The target is a homolog of Stage 0 sporulation protein A from Eubacteriales, possibly a single domain of it.

Target sequence: MIDAKYILVVEDNDKNLRLLKDFLESQGYTVQAAKSGRECLDLAAACNPGLILMDIQMPDIDGITVTNLLKKEEKTAQIPIVAITAMVMKGDKERILQSGCDGYLEKPVKFDLLLEMVQKWF

Starting binder, an 87-residue minibinder: MTVFDLALIAAEKTKEERKEELKNASPEELQEVLDKFDKLIKMLKRHKEESPEDEEFSESVDKQIEKQQELYDEIKELYEEIKKKYQ

Co-folded model of the target and the binder:
């Protein structure tokens, strides 16, 4: 765990989560999954991932709030966070970046853009 | 960066630009790339088959399959061109 960097994928939809995890693993990355904002907070604190891919829209705690909490805590503040969003409204991109996210990806996630983002931040 | 990574990331570039980025790849490297795209396409089809009633997910996966198949076909064409040079 400590010597191997991994990507934490946060997504409440099981089908989307499994697809993202399988793709990233097929590219040679070690991946852990979180199905909720609470699980993301717990795993980030316990395991110190090298990158978080965060679905902003989650039913328990929205991803903007989770991002704020992670960035306030010194232990997790340095972890890069890339938001995944449906881009439903104008201004959402700006709000996501102002939350402290290091990047964002539009849904549906395109593999080329996902790989570029991972290579940039991980 | 692997040859596969270059091919995948080049998806939004023109055919000419992709050829330029892959011009130094060996036939063996291109074969490995084709194998990796084939595995990715099979993975995508498996995910679609596991969720047949979810139309939104299925449509999203179909778009990914189409894009990966297009890249596969283009790399296959390049592979055949390069292979002819070494007959």
């Amino acid at each position: 765990m400590i010597d191997a960097k991994y990507i934490l994928v946060v997504e409440d939809n099981d089908k989307n989560l499994r697809l993202l995890k399988d793709f990233l693993e097929s590219q040679g990355y070690t991946v852990q999954a979180a199905k909720s904002g609470r699980e993301c907070l717990d795993l980030a604190a316990a395991c110190n991932p090298g990158l978080i891919l965060m679905d902003i829209q989650m039913p328990d705690i929205d991803g903007i709030t989770v991002t704020n909490l992670l960035k306030k805590e010194e232990k997790t503040a340095q972890i890069p966070i890339v938001a995944i969003t449906a881009m439903v409204m104008k201004g959402d991109k700006e709000r996501i970046l102002q939350s402290g996210c290091d990047g964002y990806l539009e849904k549906p996630v395109k593999f080329d853009l996902l790989l570029e983002m991972v290579q940039k931040w991980f | 960066m692997t040859v596969f990574d270059l091919a995948l990331i080049a998806a939004e570039k023109t055919k000419e630009e992709r050829k330029e980025e892959l011009k130094n790849a060996s036939p063996e490297e291109l074969q490995e790339v084709l194998d990796k795209f084939d595995k990715l396409i099979k993975m995508l089809k498996r995910h679609k088959e596991e969720s047949p009633e979810d139309e939104e997910f299925s449509e999203s996966v179909d778009k990914q399959i189409e894009k990966q198949q297009e890249l596969y076909d283009e790399i296959k064409e390049l592979y055949e061109e390069i292979k002819k040079k070494y007959q």

The site spans two mostly helical stretches of the target, K15 to Q27 and P108 to Q119. Hydrophobic L19, F23, F111 and L115 lie among charged residues such as K15, R18, D22, D112 and E116. Every structure here is computed, and every verdict on binding is inferred from those structures, never measured.

Each candidate is made from the incumbent, the best design so far, and compared with it. Changed positions belong to the binder, and the residues they touch belong to the target.

## Candidate 1

What follows from L to I at position 8, H to Y at 47 and E to K at 81? L8 rests against F23 and L115. H47 lies along R18 and L19 and hydrogen-bonds to D22. E81 has no contact.

Prediction: The effect is strongly negative, and no reliable complex emerges. Branched isoleucine or bulkier tyrosine may fit poorly, but neither is tested alone.

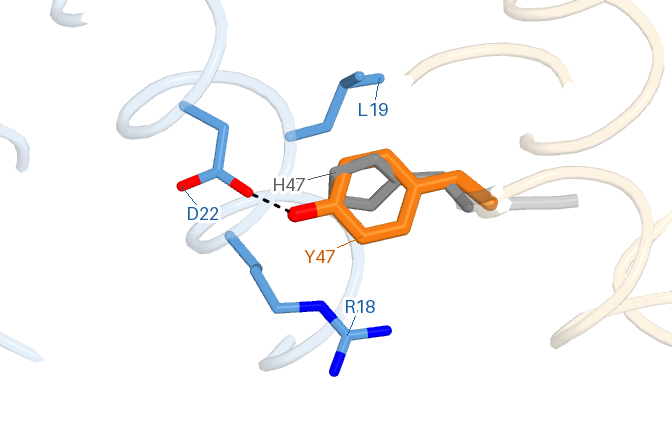
H to Y at position 47 near target R18, L19 and D22, with the old side chain gray, the new orange and target residues blue. Here and below, any dashes link polar atoms that lie close in one sampled model; the text follows the consensus of the predictions, so the two can differ.

## Candidate 2

How does the binder respond to A to S at position 10, E to K at 59 and Q to M at 68? Only Q68 reaches the target, grazing F111.

Prediction: The modelled interface improves, and this becomes the incumbent. No new side chain makes steady contact, so the benefit may be indirect. Binder M43 now meets F111, Q64 bonds to that residue's backbone and L8 reaches D112, while F4 slips from Q27.

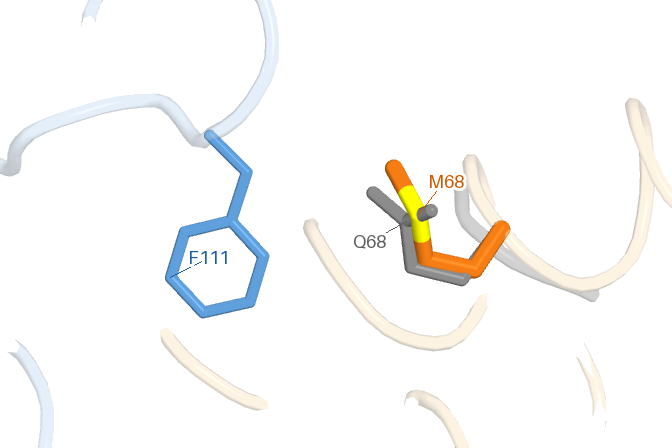
Q to M at position 68, beside target F111.

## Candidate 3

What about M to L at position 43, E to D at 66 and I to V at 82? M43, in helix 3, touches D22, F23 and F111; the others touch nothing.

Prediction: Computed binding is about level, and the incumbent stays. L43 keeps only D22, so methionine's reach to the aromatic rings seems dispensable here.

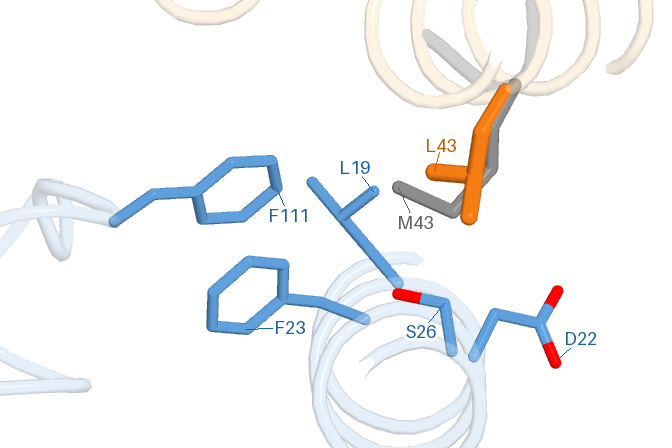
M to L at position 43, near target D22, F23 and F111.

## Candidate 4

What comes of L to M at position 40, M to F at 43 and Q to N at 64? L40 meets F23, and M43 meets D22, F23 and F111. Q64 lies against F111 and hydrogen-bonds to the backbone of V109 and F111.

Prediction: Computed binding goes down sharply. M40 and N64 keep their contacts, while F43 trades F111 for L19. In helix 1, binder L8 loses F23 and D5 its bond to Q119, perhaps because the rigid ring crowds the interface.

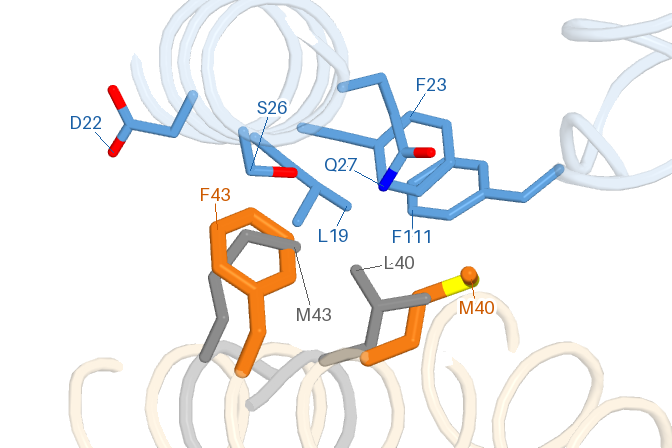
M to F at position 43 and L to M at 40, near target L19, F23 and F111.

## Candidate 5

Where do F to L at position 4, L to V at 44 and R to E at 46 lead? F4 brushes Q27, L44 sits against F111, and R46 brushes D22.

Prediction: The modelled interface deteriorates badly and the binder shifts. L4 and V44 keep their partners, E46 has none, and binder L8 leaves F23 and D112. Valine may underfill the space by F111, and glutamate may be repelled by D22.

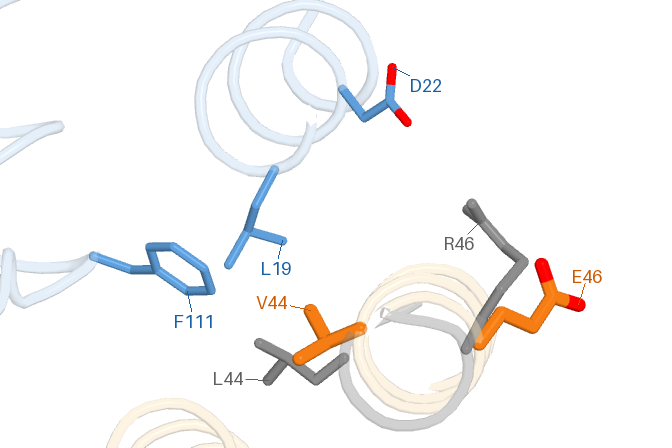
L to V at position 44 and R to E at 46, with target L19, D22 and F111.

## Candidate 6

What happens with A to R at position 11, F to E at 57 and Q to T at 64? A11 touches D112, F57 covers K15 and L19, and Q64 bonds to the target backbone.

Prediction: The effect is severely negative, with no dependable binding arrangement. A charge beside hydrophobic L19 is plausibly costly, and threonine may be too short to replace glutamine.

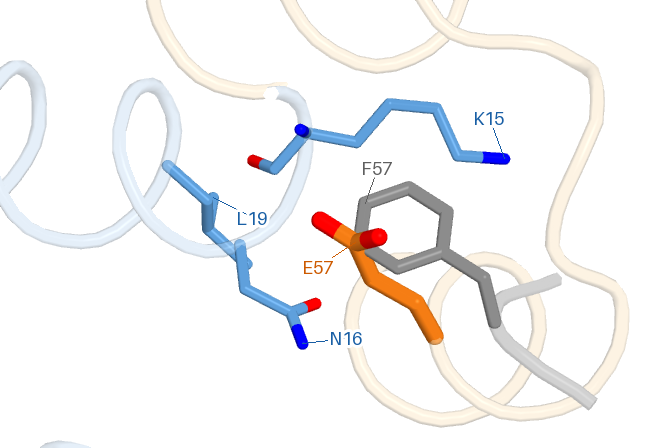
F to E at position 57, near target K15, N16 and L19.

## Candidate 7

How do M to E at position 1, E to Q at 12 and F to L at 57 fare? M1 skims Q119, E12 sits near the like-charged D112, and F57 covers K15 and L19.

Prediction: Computed binding goes far down, despite the removal of that like charge. E1 and Q12 make no steady contact, L57 loses L19, and binder D54 loses its salt bridge to K15. Leucine may be too small to span this patch.

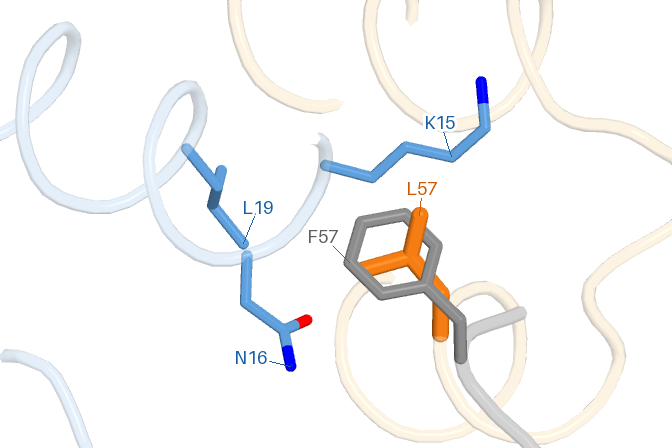
L in place of F at position 57, with target K15, N16 and L19.

## Candidate 8

What results from D to A at position 5, D to A at 54 and F to Y at 57? D5 touches L115 and hydrogen-bonds to Q119, D54 pairs with K15, and F57 meets K15 and L19.

Prediction: A large negative effect. Y57 preserves the ring's contacts, but neither alanine can make the polar bond it replaces. Those losses are the likelier cause, though the added hydroxyl may contribute.

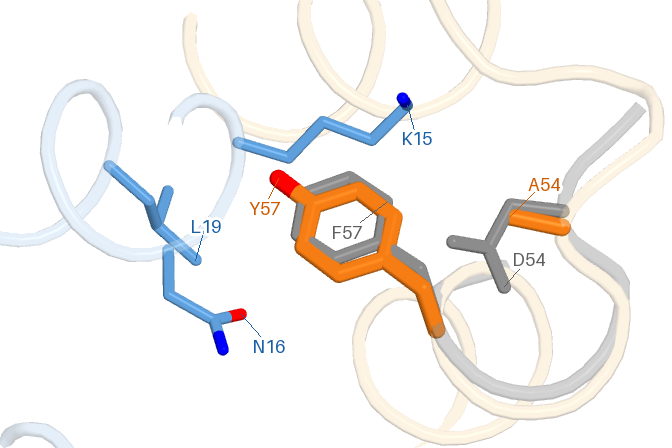
F to Y at position 57 and D to A at 54, near target K15 and L19.

## Candidate 9

What is the effect of D to G at position 54, F to L at 57 and Q to I at 64? D54 and F57 both hold K15, F57 also meets L19, and Q64 bonds to V109 and F111.

Prediction: The modelled interface deteriorates greatly, leaving no trustworthy placement. Glycine cannot form the salt bridge and isoleucine has no hydrogen-bonding side chain, so several anchors probably go at once.

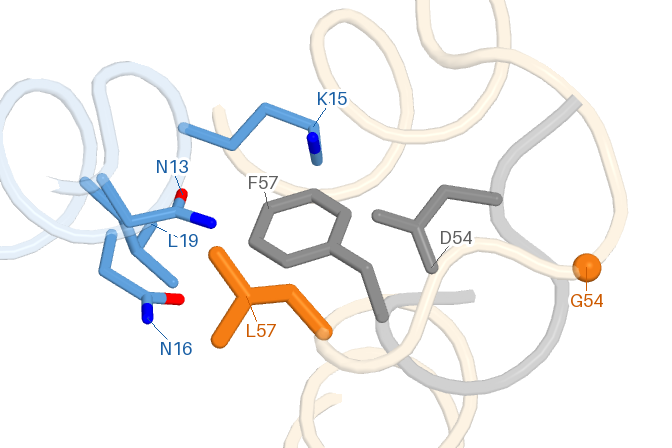
F to L at position 57 and D to G at 54, overlaid on the incumbent's pose near target K15 and L19.

## Candidate 10

What do F to Y at position 4, L to Y at 8 and Q to F at 64 do? F4 grazes Q27, L8 meets F23, D112 and L115, and Q64 bonds to the backbone around F111.

Prediction: Computed binding goes down steeply, and the binder moves. Neither tyrosine finds steady contact. F64 touches F111 without the hydrogen bonds, suggesting that a ring cannot stand in for the amide.

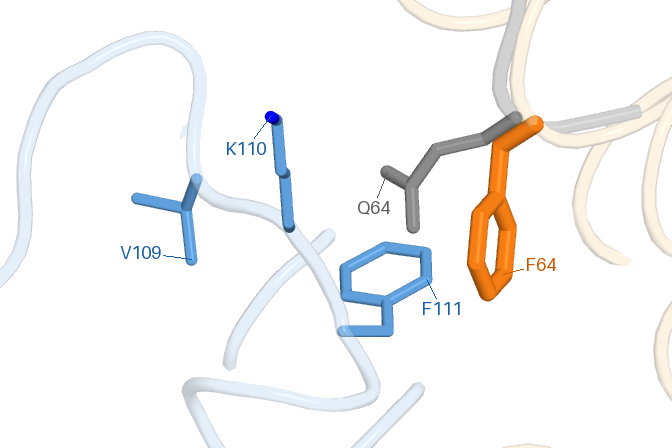
Q to F at position 64, beside target V109, K110 and F111.

## Candidate 11

What follows I to Q at position 9, A to I at 11 and E to H at 50? I9 lies against L115 and E116, A11 touches D112, and E50 forms a salt bridge with R18.

Prediction: The effect is negative. Q9 gains a hydrogen bond to Q119 but loses L115, as does binder L8. I11 keeps D112, and H50 lets go of R18. The new bond apparently cannot repay the lost packing and charge pairing.

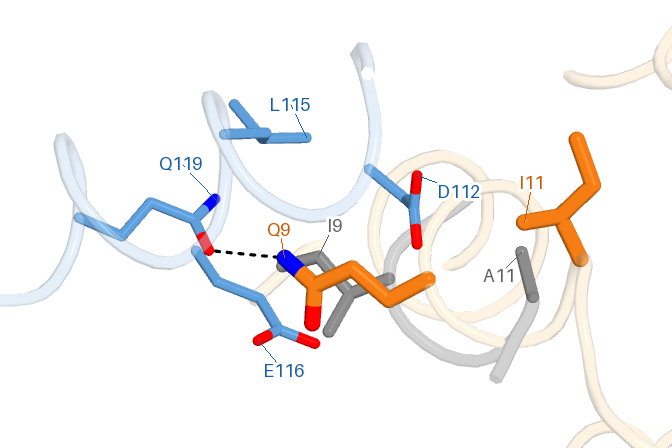
I to Q at position 9 and A to I at 11, near target D112, L115, E116 and Q119.

## Candidate 12

How does the design take A to D at position 11, M to L at 43 and D to E at 54? A11 touches D112, M43 meets D22, F23 and F111, and D54 pairs with K15.

Prediction: The modelled interface deteriorates markedly. D11 sits near the acidic D112 and E116, and E54 touches K15 without a salt bridge. L43 again keeps only D22, which candidate 3 tolerates, so the two new acids are the likelier cause.

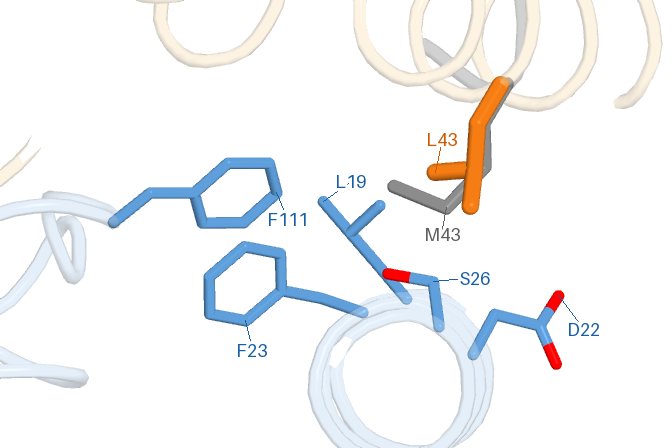
L in place of M at position 43, with target D22, F23 and F111.

## Candidate 13

What about E to I at position 21, S to N at 51 and E to D at 66? Only S51, in a loop, touches the target, at K15.

Prediction: Computed binding goes up, making this the incumbent. N51 still touches K15, while I21 and D66 stay off the target. The contacts do not explain the gain, and no single change can claim it.

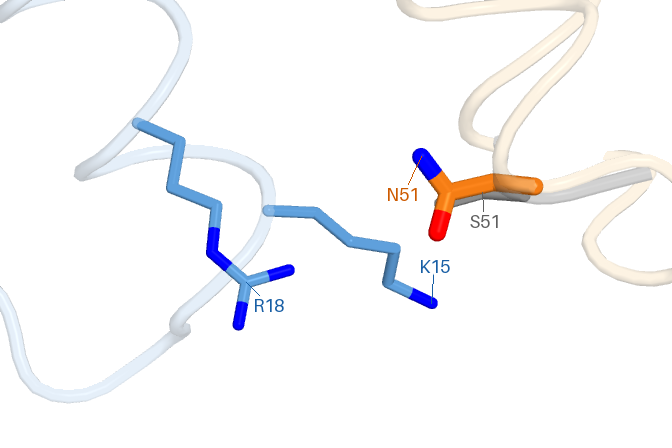
S to N at position 51, near target K15 and R18.

## Candidate 14

What comes of T to S at position 14, P to K at 52 and D to S at 62? None has a steady target contact.

Prediction: The effect is roughly neutral, and the incumbent stands. The replacements also stay clear of the target, while F111 exchanges contact with binder L8 for L40.

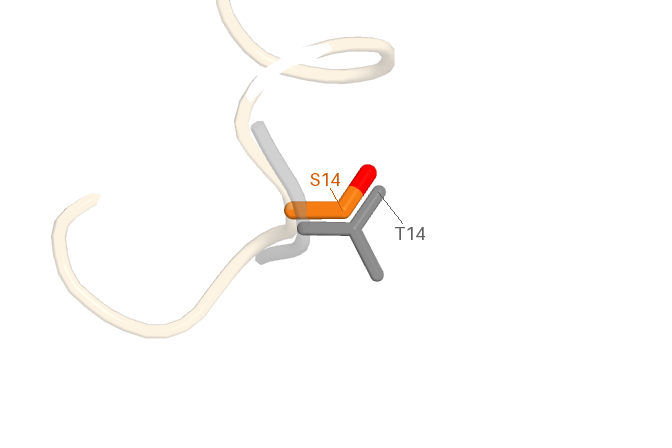
T to S at position 14, with no target residue close enough to draw.

## Candidate 15

Where do H to Y at position 47, F to M at 57 and V to A at 61 lead? H47 touches R18 and L19 and bonds to D22, F57 covers K15 and L19, and V61 skims L19.

Prediction: The effect is heavily negative. Y47 meets K15 and L19 and bonds to N16 instead of D22. M57 only grazes L19 and P108, A61 loses contact, and binder D54 leaves K15. Tyrosine seems too long for histidine's role, and methionine a poor substitute for the ring.

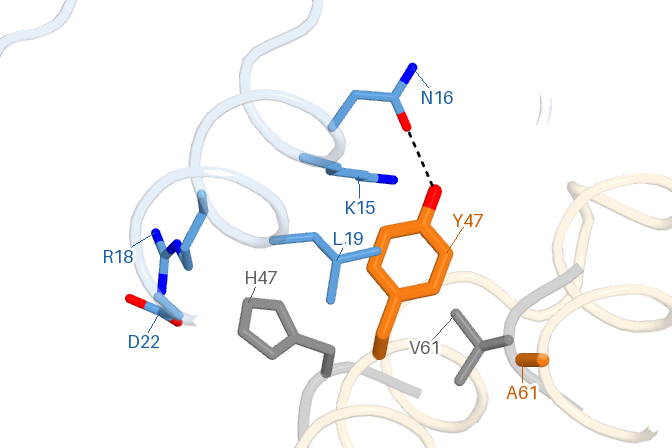
H to Y at position 47 and V to A at 61, near target K15, N16, L19 and D22.

## Candidate 16

What happens with M to F at position 43, R to W at 46 and S to H at 60? M43 meets D22, F23 and F111, R46 forms a salt bridge with D22 in this incumbent, and S60 brushes P108.

Prediction: Computed binding goes down drastically, and the model cannot settle on a complex. Tryptophan removes the charge facing D22, and the added rings may overcrowd the site.

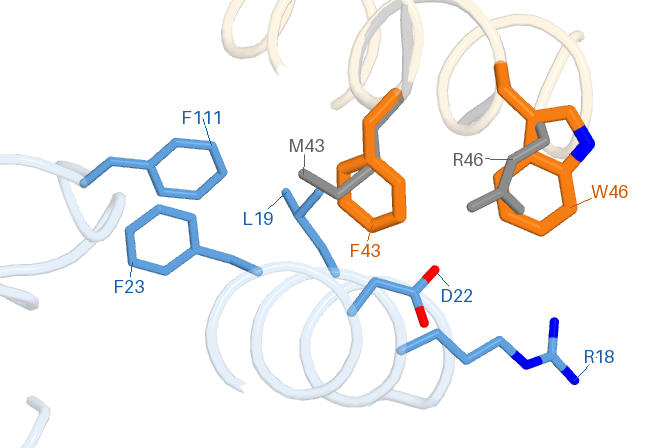
M to F at position 43 and R to W at 46, overlaid on the incumbent's pose near target D22, F23 and F111.

## Candidate 17

How do F to N at position 4, D to E at 54 and F to M at 57 fare? F4 grazes Q27, D54 pairs with K15, and F57 covers K15 and L19.

Prediction: A large negative effect, with no reliable docking. E54 and M57 each appear in earlier weak candidates, which points to the grip around K15 without proving it.

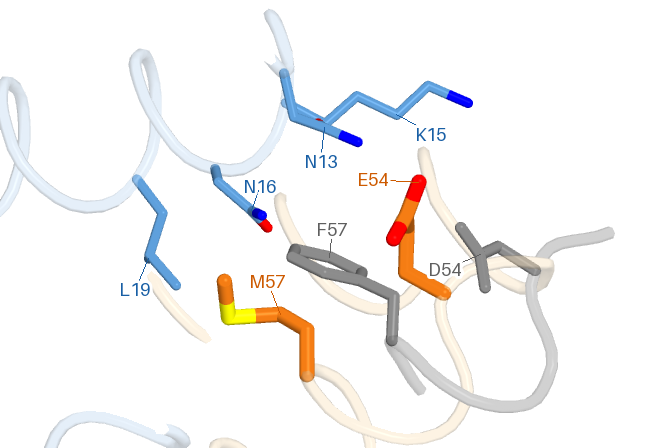
F to M at position 57 and D to E at 54, near target K15 and L19.

## Candidate 18

What results from F to Y at position 4, D to E at 5 and H to N at 47? F4 brushes Q27, D5 meets L115 and bonds to Q119, and H47 meets R18 and L19 and bonds to D22.

Prediction: The modelled interface deteriorates. Y4 adds a hydrogen bond to Q27, and E5 keeps the old contacts. N47 holds L19 and D22 but loses R18, while binder L8 loses F111 and D112. Lost packing may outweigh the extra bond.

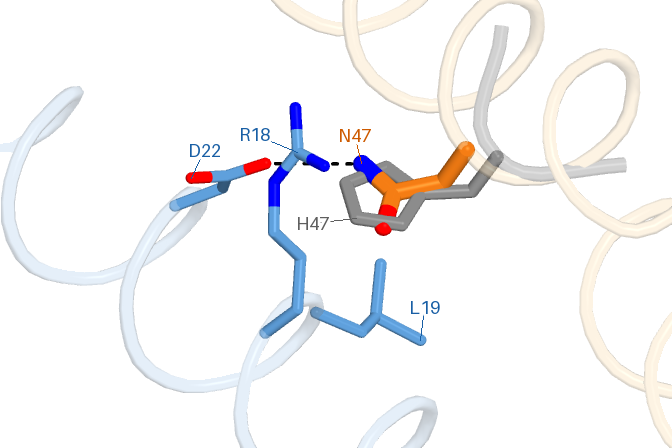
H to N at position 47, with target R18, L19 and D22.

## Candidate 19

What do L to A at position 8, E to M at 12 and S to H at 60 do? L8 touches F23, F111, D112 and L115, E12 lies near D112, and S60 skims P108.

Prediction: Computed binding goes down. A8 touches nothing, and binder D5 and I9 lose L115. M12 gains D112, L113 and E116, H60 meets P108 and bonds to the V109 backbone, and binder L6 reaches F23 and L115. These additions seem insufficient to replace L8.

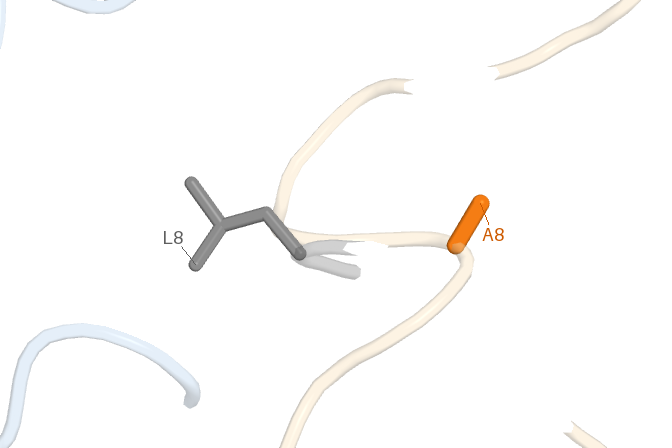
L to A at position 8, with the incumbent overlaid on the new pose and no target residue close enough to draw.

## What the target wants

The best design is candidate 13, which also carries the changes from candidate 2. Its modelled interface is confident, and its predicted binding is far better than the starting binder's.

Final sequence: MTVFDLALISAEKTKEERKEILKNASPEELQEVLDKFDKLIKMLKRHKEENPEDEEFSKSVDKQIDKMQELYDEIKELYEEIKKKYQ

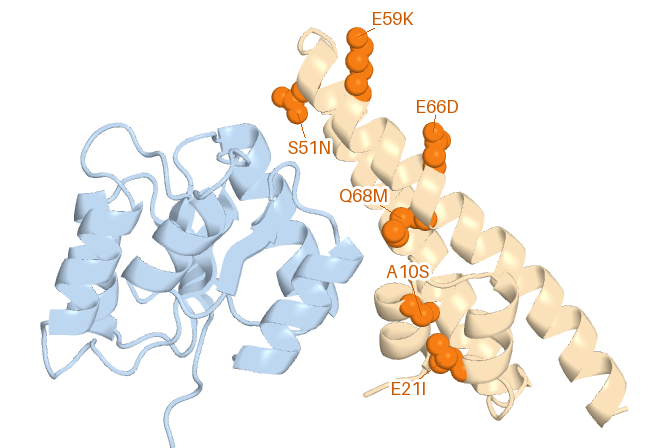
The final complex, with the target pale blue, the binder pale orange and side chains that differ from the start as orange spheres.

Changes always come in groups, so advice on any one position is an inference. The predictions favor keeping the central contacts, with gains arising at or beyond the interface's edge.

Against target F23, F111 and L115, they favor aliphatic side chains: binder L8, I9, L40 and L44, with methionine or leucine at 43. Over target K15 and L19 they favor phenylalanine at 57, since every candidate replacing it fares much worse.

The favored polar partners are binder D54 for K15, H47 and R46 for D22, D5 for Q119, and Q64 for the backbone of V109 and F111. Length appears to matter, as even close substitutes occur only in weaker candidates.

The predictions argue against larger rings at binder positions 8, 43 and 47, acids at 11 or 46 facing the target's acids, and giving up hydrophobic packing for an extra hydrogen bond.